# A nanobody against a bacterial transcriptional repressor

The surface this nanobody covers on its target, a bacterial transcriptional repressor, combines leucine-rich helices, a loop with exposed backbone, and a strand bearing aspartates. Every structure and binding effect described here is computed, not measured.

Target sequence: MSADLAELHHIADRRLRDATLVYTKGRRELVELLAGLTRPATMPELLELRPRLTQSSMYRNMTDLETVGVVQKVVGADDRTRYELAEDLIGHHHHSICTRCGAVDDFVVPARTEKTLEAALAKALGDSGFQPTGHRLDVVGVCASCS

Starting nanobody: EVQLVESGGGVVQPGGSLRLSCAASGNAIIMRYMYWYRQAAGIERELIASIVGFLPAEYVDSVKGRFTISRDNSENTMYLQMNSLRAEDTGLYYCARGSRLDYRPLEISESEIDYWGQGTLVTVSS

Modelled complex:
């Protein structure tokens, strides 16, 4: 087990324990499933990948993991909720959303450009008194498959 | 469009080390579902290593313990550190990104690869 995966499990365990929840084998297996995905996945996609799990147990585990900040949701243009590991666990990234098929994919912006973006946002919020703690940015368009 | 570009190849003596880089250009892609392949002259391209997210990197036996994948997501770059190089490591090294939703280390077929790099040449000779 790599240091990164062991650290992921340690963080998830700590966050669940802080909320008086247990990091069960089922939750651990779900976190490992999410850690191996190439893009955010819908509940049906997750159930196809792990057909031995029930929908109700996966929803309950996902809800608890989201509540403690291990998992986050992304909603596509098809109004289907997708799940991924939280940004502070997998790194800052953004989502592309296809308006025709609903596909959601991940992308990153170079660190230099992220700093420029954050400075521009801070300037725009300037005298508002709002103190930003992050940003979410989706790019909406048409994926290669739908073009 | 996305292009993967490898760099860092070169000529090195047996026992030496090289560090290869794989960077995405164009529409940036998270480097979380990535593979290294290599191709020796006259042989089919072979998968040698894979990395997805926080899952452990996986390696074929011939490179395990000698090669290490790492990532810098802020620069959208993946690296392959190659130590204790041998003559049989000579070849053209490619990085690749898979399209498969579910990561299956070392079991992916080339038909499941979305993007290929052009390759960087590694020559191990005395």
């Amino acid at each position: 087990m790599s240091a990164d995966l062991a650290e992921l499990h340690h963080i998830a365990d700590r966050r669940l324990r802080d909320a008086t929840l247990v990091y069960t084998k089922g939750r651990r297996e779900l976190v490992e499933l999410l850690a191996g995905l190439t893009r955010p996945a819908t509940m049906p996609e997750l159930l196809e990948l792990r057909p031995r799990l029930t929908q109700s147990s996966m929803y309950r585990n996902m809800t608890d993991l989201e509540t403690v900040g291990v998992v986050q949701k992304v909603v596509g243009a098809d109004d289907r909720t997708r799940y991924e590991l939280a940004e502070d666990l997998i790194g800052h990234h953004h989502h592309s959303i296809c308006t025709r098929c609903g596909a959601v994919d991940d992308f990153v912006v170079p660190a230099r450009t992220e700093k420029t973006l954050e400075a521009a946002l801070a300037k725009a919020l300037g005298d508002s008194g709002f103190q930003p703690t992050g940003h979410r940015l989706d790019v909406v368009g048409v994926c290669a498959s739908c073009s | 469009e996305v292009q993967l570009v490898e760099s860092g190849g070169g000529v090195v003596q047996p026992g030496g080390s090289l560090r290869l880089s794989c960077a995405a250009s164009g529409n940036a892609i998270i480097m979380r579902y990535m593979y290294w392949y290599r191709q020796a002259a006259g042989i089919e391209r072979e998968l040698i290593a894979s990395i997805v997210g926080f899952l452990p990197a996986e390696y074929v036996d011939s490179v395990k313990g000698r090669f290490t994948i790492s990532r810098d997501n802020s620069e959208n770059t993946m690296y392959l550190q190659m130590n204790s190089l041998r003559a049989e490591d000579t070849g053209l090294y490619y990085c690749a990104r898979g399209s498969r939703l579910d990561y299956r280390p070392l079991e992916i077929s080339e038909s499941e690869i979305d993007y290929w790099g052009q390759g960087t040449l590694v020559t191990v000779s005395s």

Numbering is sequential along each chain, not by antibody convention. Mutations are always in the binder, whose binding loops are CDR1, CDR2 and CDR3. Each design is compared with its parent, the best design so far.

## D102R

If D102R goes into the binder, is the predicted complex more or less stable? Less stable. In CDR3, Asp102 rests against target Leu49. The arginine variant cannot be placed reliably, so whether length or reversed charge matters is unclear.

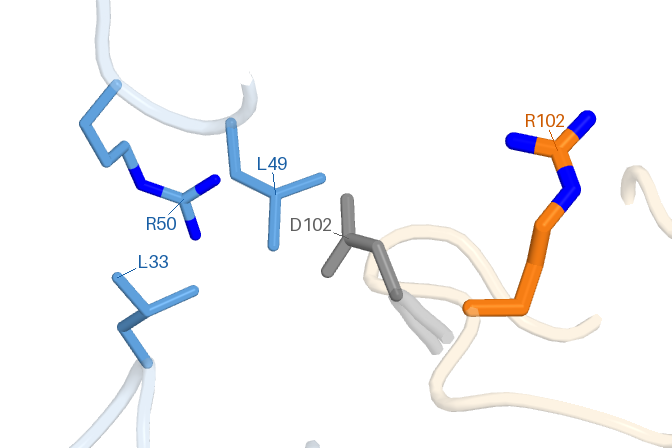
D102R overlaid on the parent's pose near target Leu49 and Arg50, with the old side chain gray, the new orange and target residues blue. Here and below, any dashes link polar atoms that lie close in one sampled model; the text follows the consensus of the predictions, so the two can differ.

## F54L

Should F54L be considered a downgrade? No, it is a predicted upgrade and becomes the parent. In CDR2, Phe54 contacts target Asp4, Leu8, Leu89 and Ile90 and forms a backbone hydrogen bond with Leu5. Leu54 keeps target Leu8 and bonds to the Ala35 backbone instead, suggesting that a smaller hydrophobic residue seats the loop better.

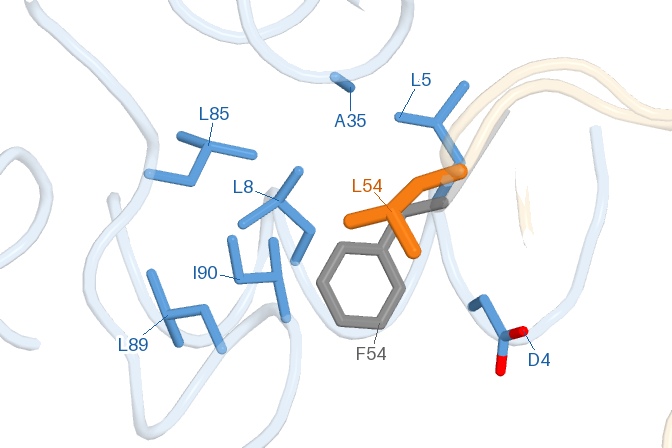
F54L among target Leu5, Leu8, Ala35 and Ile90.

## R32Y

Consider R32Y: does it raise, lower or preserve predicted binding? It lowers it sharply. Arg32 in CDR1 forms a salt bridge with target Asp106, while the tyrosine variant has no dependable placement. A rigid ring may fit poorly here.

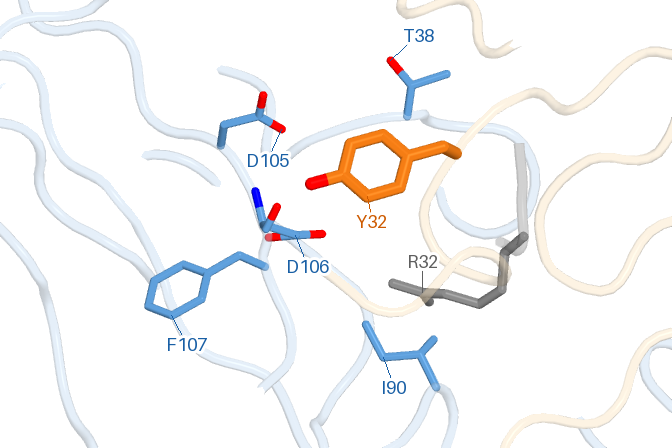
R32Y overlaid on the parent's pose near target Thr38, Asp105 and Asp106.

## R97H

With R97H, does the binder hold on any differently? Yes, it is predicted to lose hold. Arg97 in CDR3 only grazes target Thr38 and Asp105, and the variant's placement is uncertain, so contacts explain little.

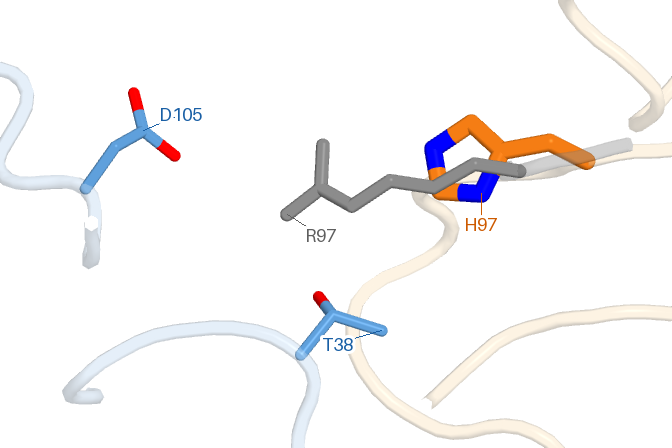
R97H near target Thr38 and Asp105.

## Y33A

Does Y33A make the modelled complex more or less stable? More stable, and the mutation is kept. Tyr33 in CDR1 lies against target Leu37 and Thr38, hydrogen-bonding to the Leu37 backbone, whereas alanine just brushes Thr38. Removing the ring may let neighboring residues settle better.

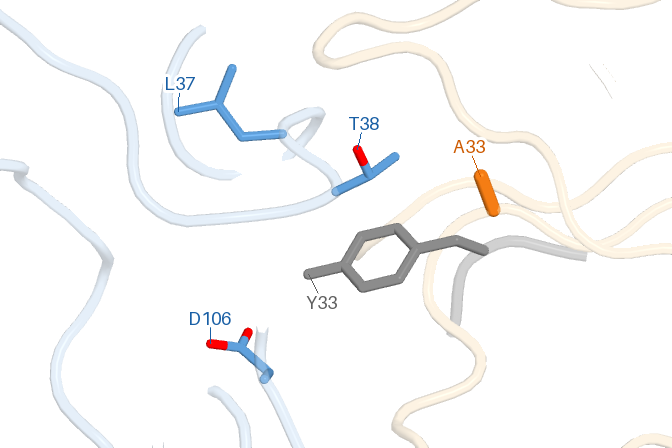
Y33A beside target Leu37 and Thr38.

## P56F

Is P56F a step down from the parent? Yes, a large predicted downgrade. Pro56 in CDR2 touches target Ser2, and the variant finds no convincing binding position. Proline's compactness or backbone constraint may matter.

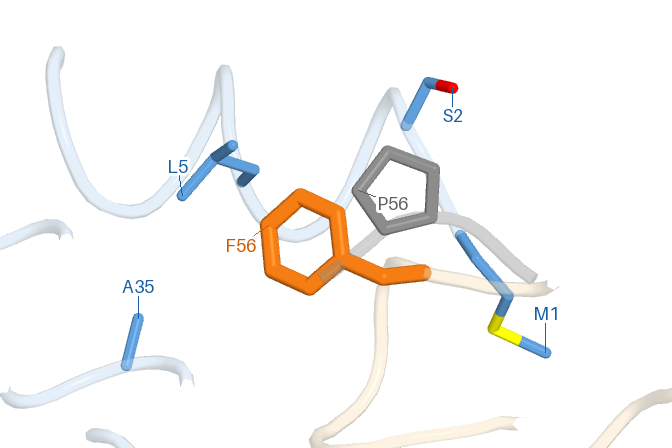
P56F overlaid on the parent's pose near target Ser2 and Leu5.

## A28S/I30F/R100S

Does A28S/I30F/R100S raise, lower or preserve computed binding? It raises it, and all three carry forward. In CDR1, residue 28 shifts from target Val108 to Phe107, while residue 30 trades Phe107 for Ile90 and keeps His93, Asp106 and Val108. In CDR3, residue 100 retains its backbone hydrogen bond to target Thr38.

Binder Met31 also gains target Ile90, and binder Arg32 leaves Thr38 and switches its salt bridge from Asp106 to Asp105. No single mutation can take the credit.

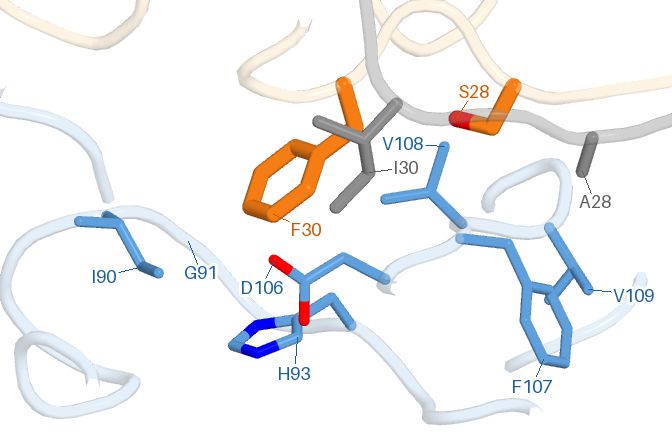
A28S/I30F near target Ile90, His93, Phe107 and Val108.

## F30H

If we swap in F30H, does the grip change? Yes, it is predicted to weaken. Histidine keeps target Ile90 and Val108 and hydrogen-bonds to the Ile90 backbone, but loses His93 and Asp106. Binder Val52 and Leu54 lose contacts too. The patch seems to prefer the larger, less polar ring.

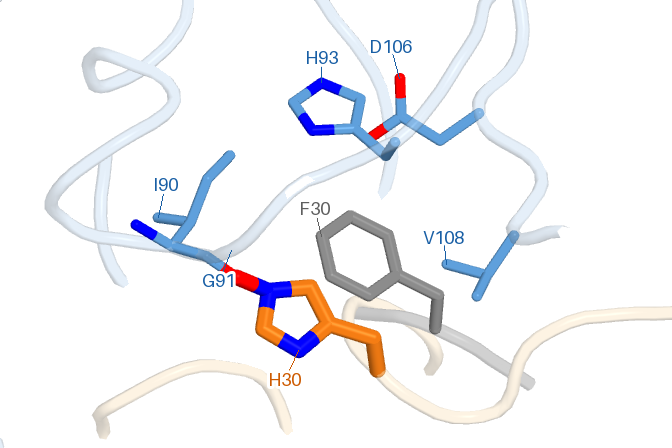
F30H among target Ile90, His93, Asp106 and Val108.

## S99T

Would S99T leave the complex more or less stable? About equally stable by prediction, so the parent stays. Ser99 in CDR3 has no consistent contact, and threonine only skims target Arg39, leaving its extra methyl little to do.

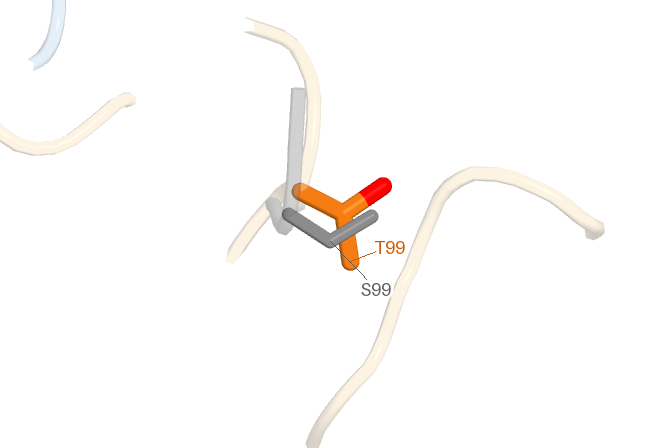
S99T, with no target residue close enough to draw.

## S28K

Should S28K count as a downgrade? Yes, a severe one in the predictions. Serine's contact with target Phe107 gives way to a backbone hydrogen bond with Val108. Binder Arg32 swings from target Asp105 to Glu84, Leu37 and Thr38, while binder Met31 loses Ile90 and binder Leu101 loses a bond to Thr38. The long, charged lysine may displace CDR1.

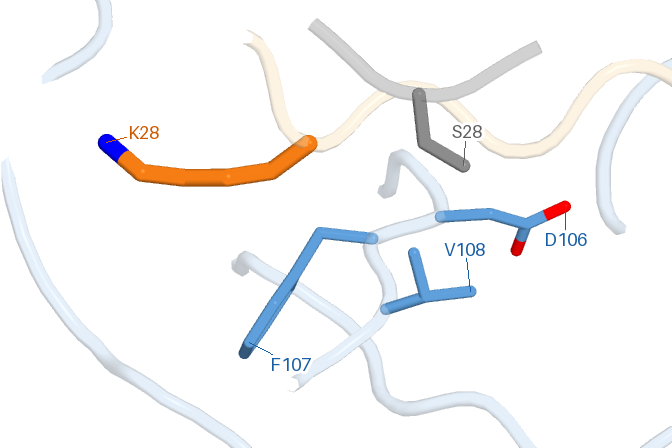
S28K beside target Asp106, Phe107 and Val108.

## Y103G

What does Y103G do to predicted binding? It raises it, giving a new parent. Tyr103 in CDR3 has no lasting contact in the parent, and glycine lightly touches target Gly36 and Thr38. Shedding idle bulk or freeing the backbone may help.

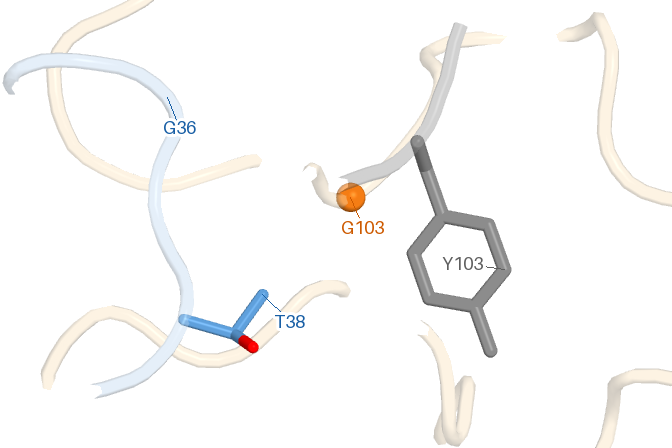
Y103G near target Gly36 and Thr38.

## S28G/F30I/G103N

Does S28G/F30I/G103N hold the target any differently? Yes, its modelled hold is far weaker. Residue 28 exchanges target Phe107 for a backbone bond with Val108, residue 30 loses Ile90 and His93 while gaining Phe107, and residue 103 remains peripheral. Binder Arg32 returns to target Asp106, and binder Met31 and Leu101 suffer the same losses as with S28K. The mutations' individual effects cannot be separated.

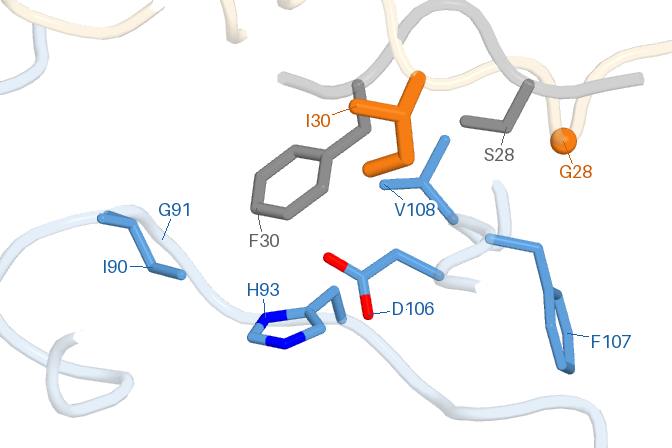
S28G/F30I near target Ile90, His93, Phe107 and Val108.

## L54Y

With L54Y, is the computed complex more or less stable? Much less stable. Leu54 contacts target Ile90 and bonds to the Ala35 backbone. Tyrosine instead reaches target Asp4, Leu5, Leu8, Leu85 and Leu89, with hydrogen bonds to Ser2 and Leu89. Meanwhile, binder Ser28 and Phe30 lose contacts, suggesting that accommodating the ring pulls CDR1 out of place.

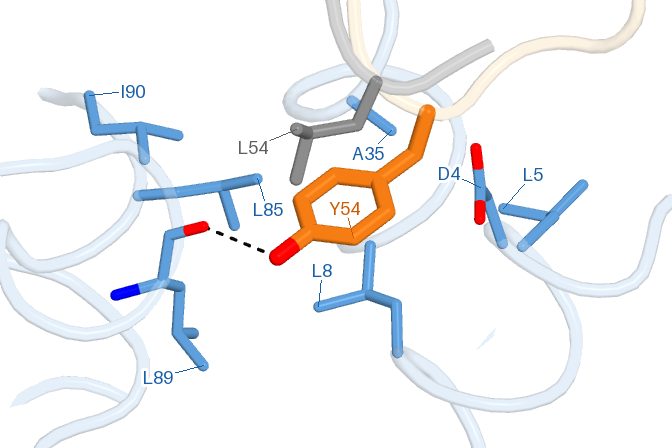
L54Y among target Leu5, Leu8, Leu85 and Leu89.

## G53D/L54V/L55Y

Is G53D/L54V/L55Y a downgrade? Yes, a major predicted one. In the parent, all three CDR2 residues lie by target Ala35, with Leu55 also covering Gly36. The variant cannot be positioned with confidence, so added charge, altered shape or both could be responsible.

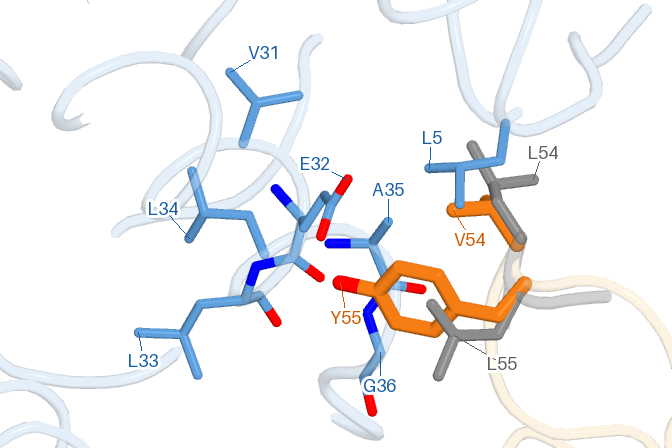
L54V/L55Y overlaid on the parent's pose near target Ala35 and Gly36.

## M31P

Consider M31P: is predicted binding raised, lowered or preserved? It is lowered. Met31 contacts target Ile90, whereas proline meets Thr38 and Asp106. Binder Phe30 loses target His93, Asp106 and Val108, perhaps because proline bends CDR1.

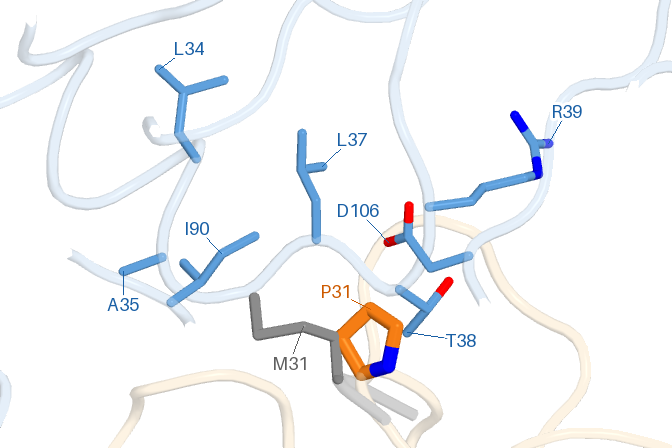
M31P near target Thr38, Ile90 and Asp106.

## L54I

Does L54I change the binder's expected hold? Not really, and leucine stays. Isoleucine preserves the backbone bond to target Ala35 and the Ile90 contact, adding packing against Leu8 and Ala35. These equally sized aliphatic residues appear interchangeable.

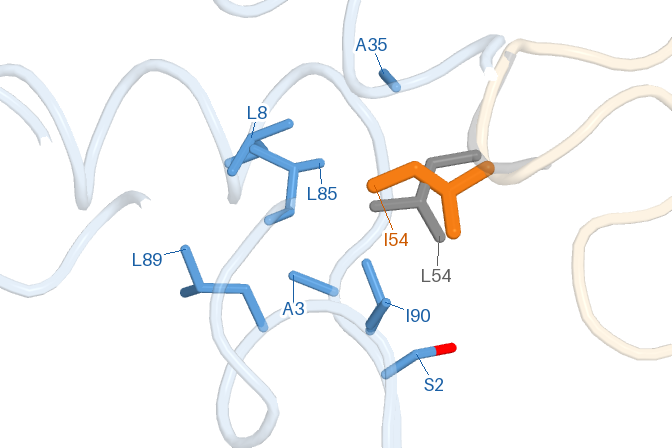
L54I among target Leu8, Ala35 and Ile90.

## R32M

If R32M goes in, is the predicted complex more or less stable? About equally stable, so arginine stays. The salt bridge to target Asp105 disappears, and methionine scarcely reaches Thr38. Charge seems dispensable in this parent, so the earlier R32Y result may reflect shape.

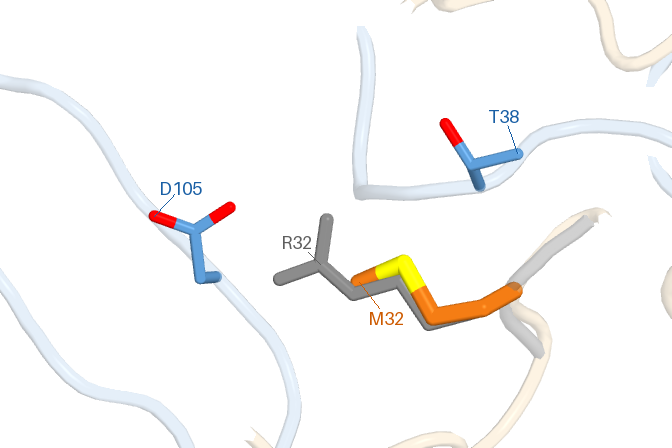
R32M near target Thr38 and Asp105.

## V52F

Should V52F be considered a downgrade? Yes, a steep predicted one. Both side chains meet target Gly36, while contact with target Leu5 passes from binder Pro56 to Leu55. These small shifts hardly explain the drop, though a ring may crowd CDR2 against the helix.

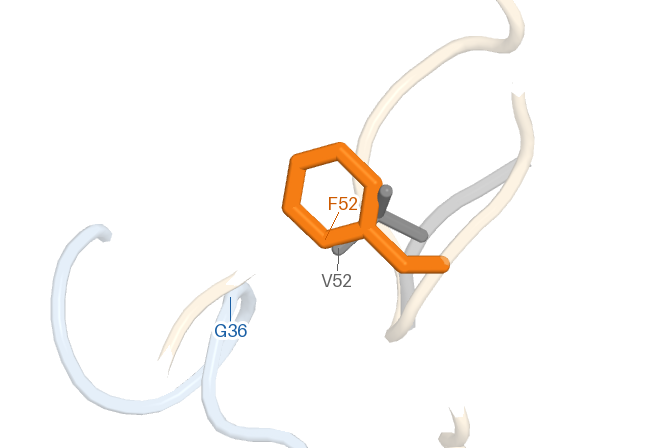
V52F beside target Gly36.

## What this target wants from a binder

The best design carries A28S/I30F/Y33A/F54L/R100S/Y103G. It has a confidently modelled interface and is predicted to bind far better than the start.

Its sequence: EVQLVESGGGVVQPGGSLRLSCAASGNSIFMRAMYWYRQAAGIERELIASIVGLLPAEYVDSVKGRFTISRDNSENTMYLQMNSLRAEDTGLYYCARGSSLDGRPLEISESEIDYWGQGTLVTVSS

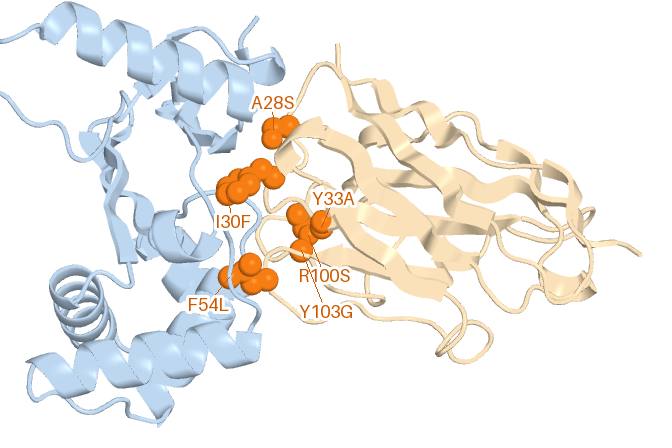
The final complex, with the target pale blue, the binder pale orange and side chains that differ from the start as orange spheres.

The predictions favor hydrophobic coverage of target Ile90 by binder Phe30, Met31 and a leucine or isoleucine at 54, whose backbone bonds to target Ala35. Binder Leu55 covers target Ala35 and Gly36. Binder Leu101 appears to anchor CDR3 among target Leu37, Arg39, Ala41, Glu45 and Leu49, bonding through its backbone to Thr38, although no design tests a replacement.

Around these contacts, the predictions favor compact binder residues: Ser28, Ala33, Val52, Pro56 and Gly103. Position 32 accepts flexible arginine or methionine, and Arg97 and Asp102 fare better than their tested replacements. The predictions disfavor the aromatic rings tried at 32, 33, 52, 54, 56 and 103, along with lysine at 28, histidine at 30 and proline at 31. Extra contacts at one position seem to offer little when another loop loses its own.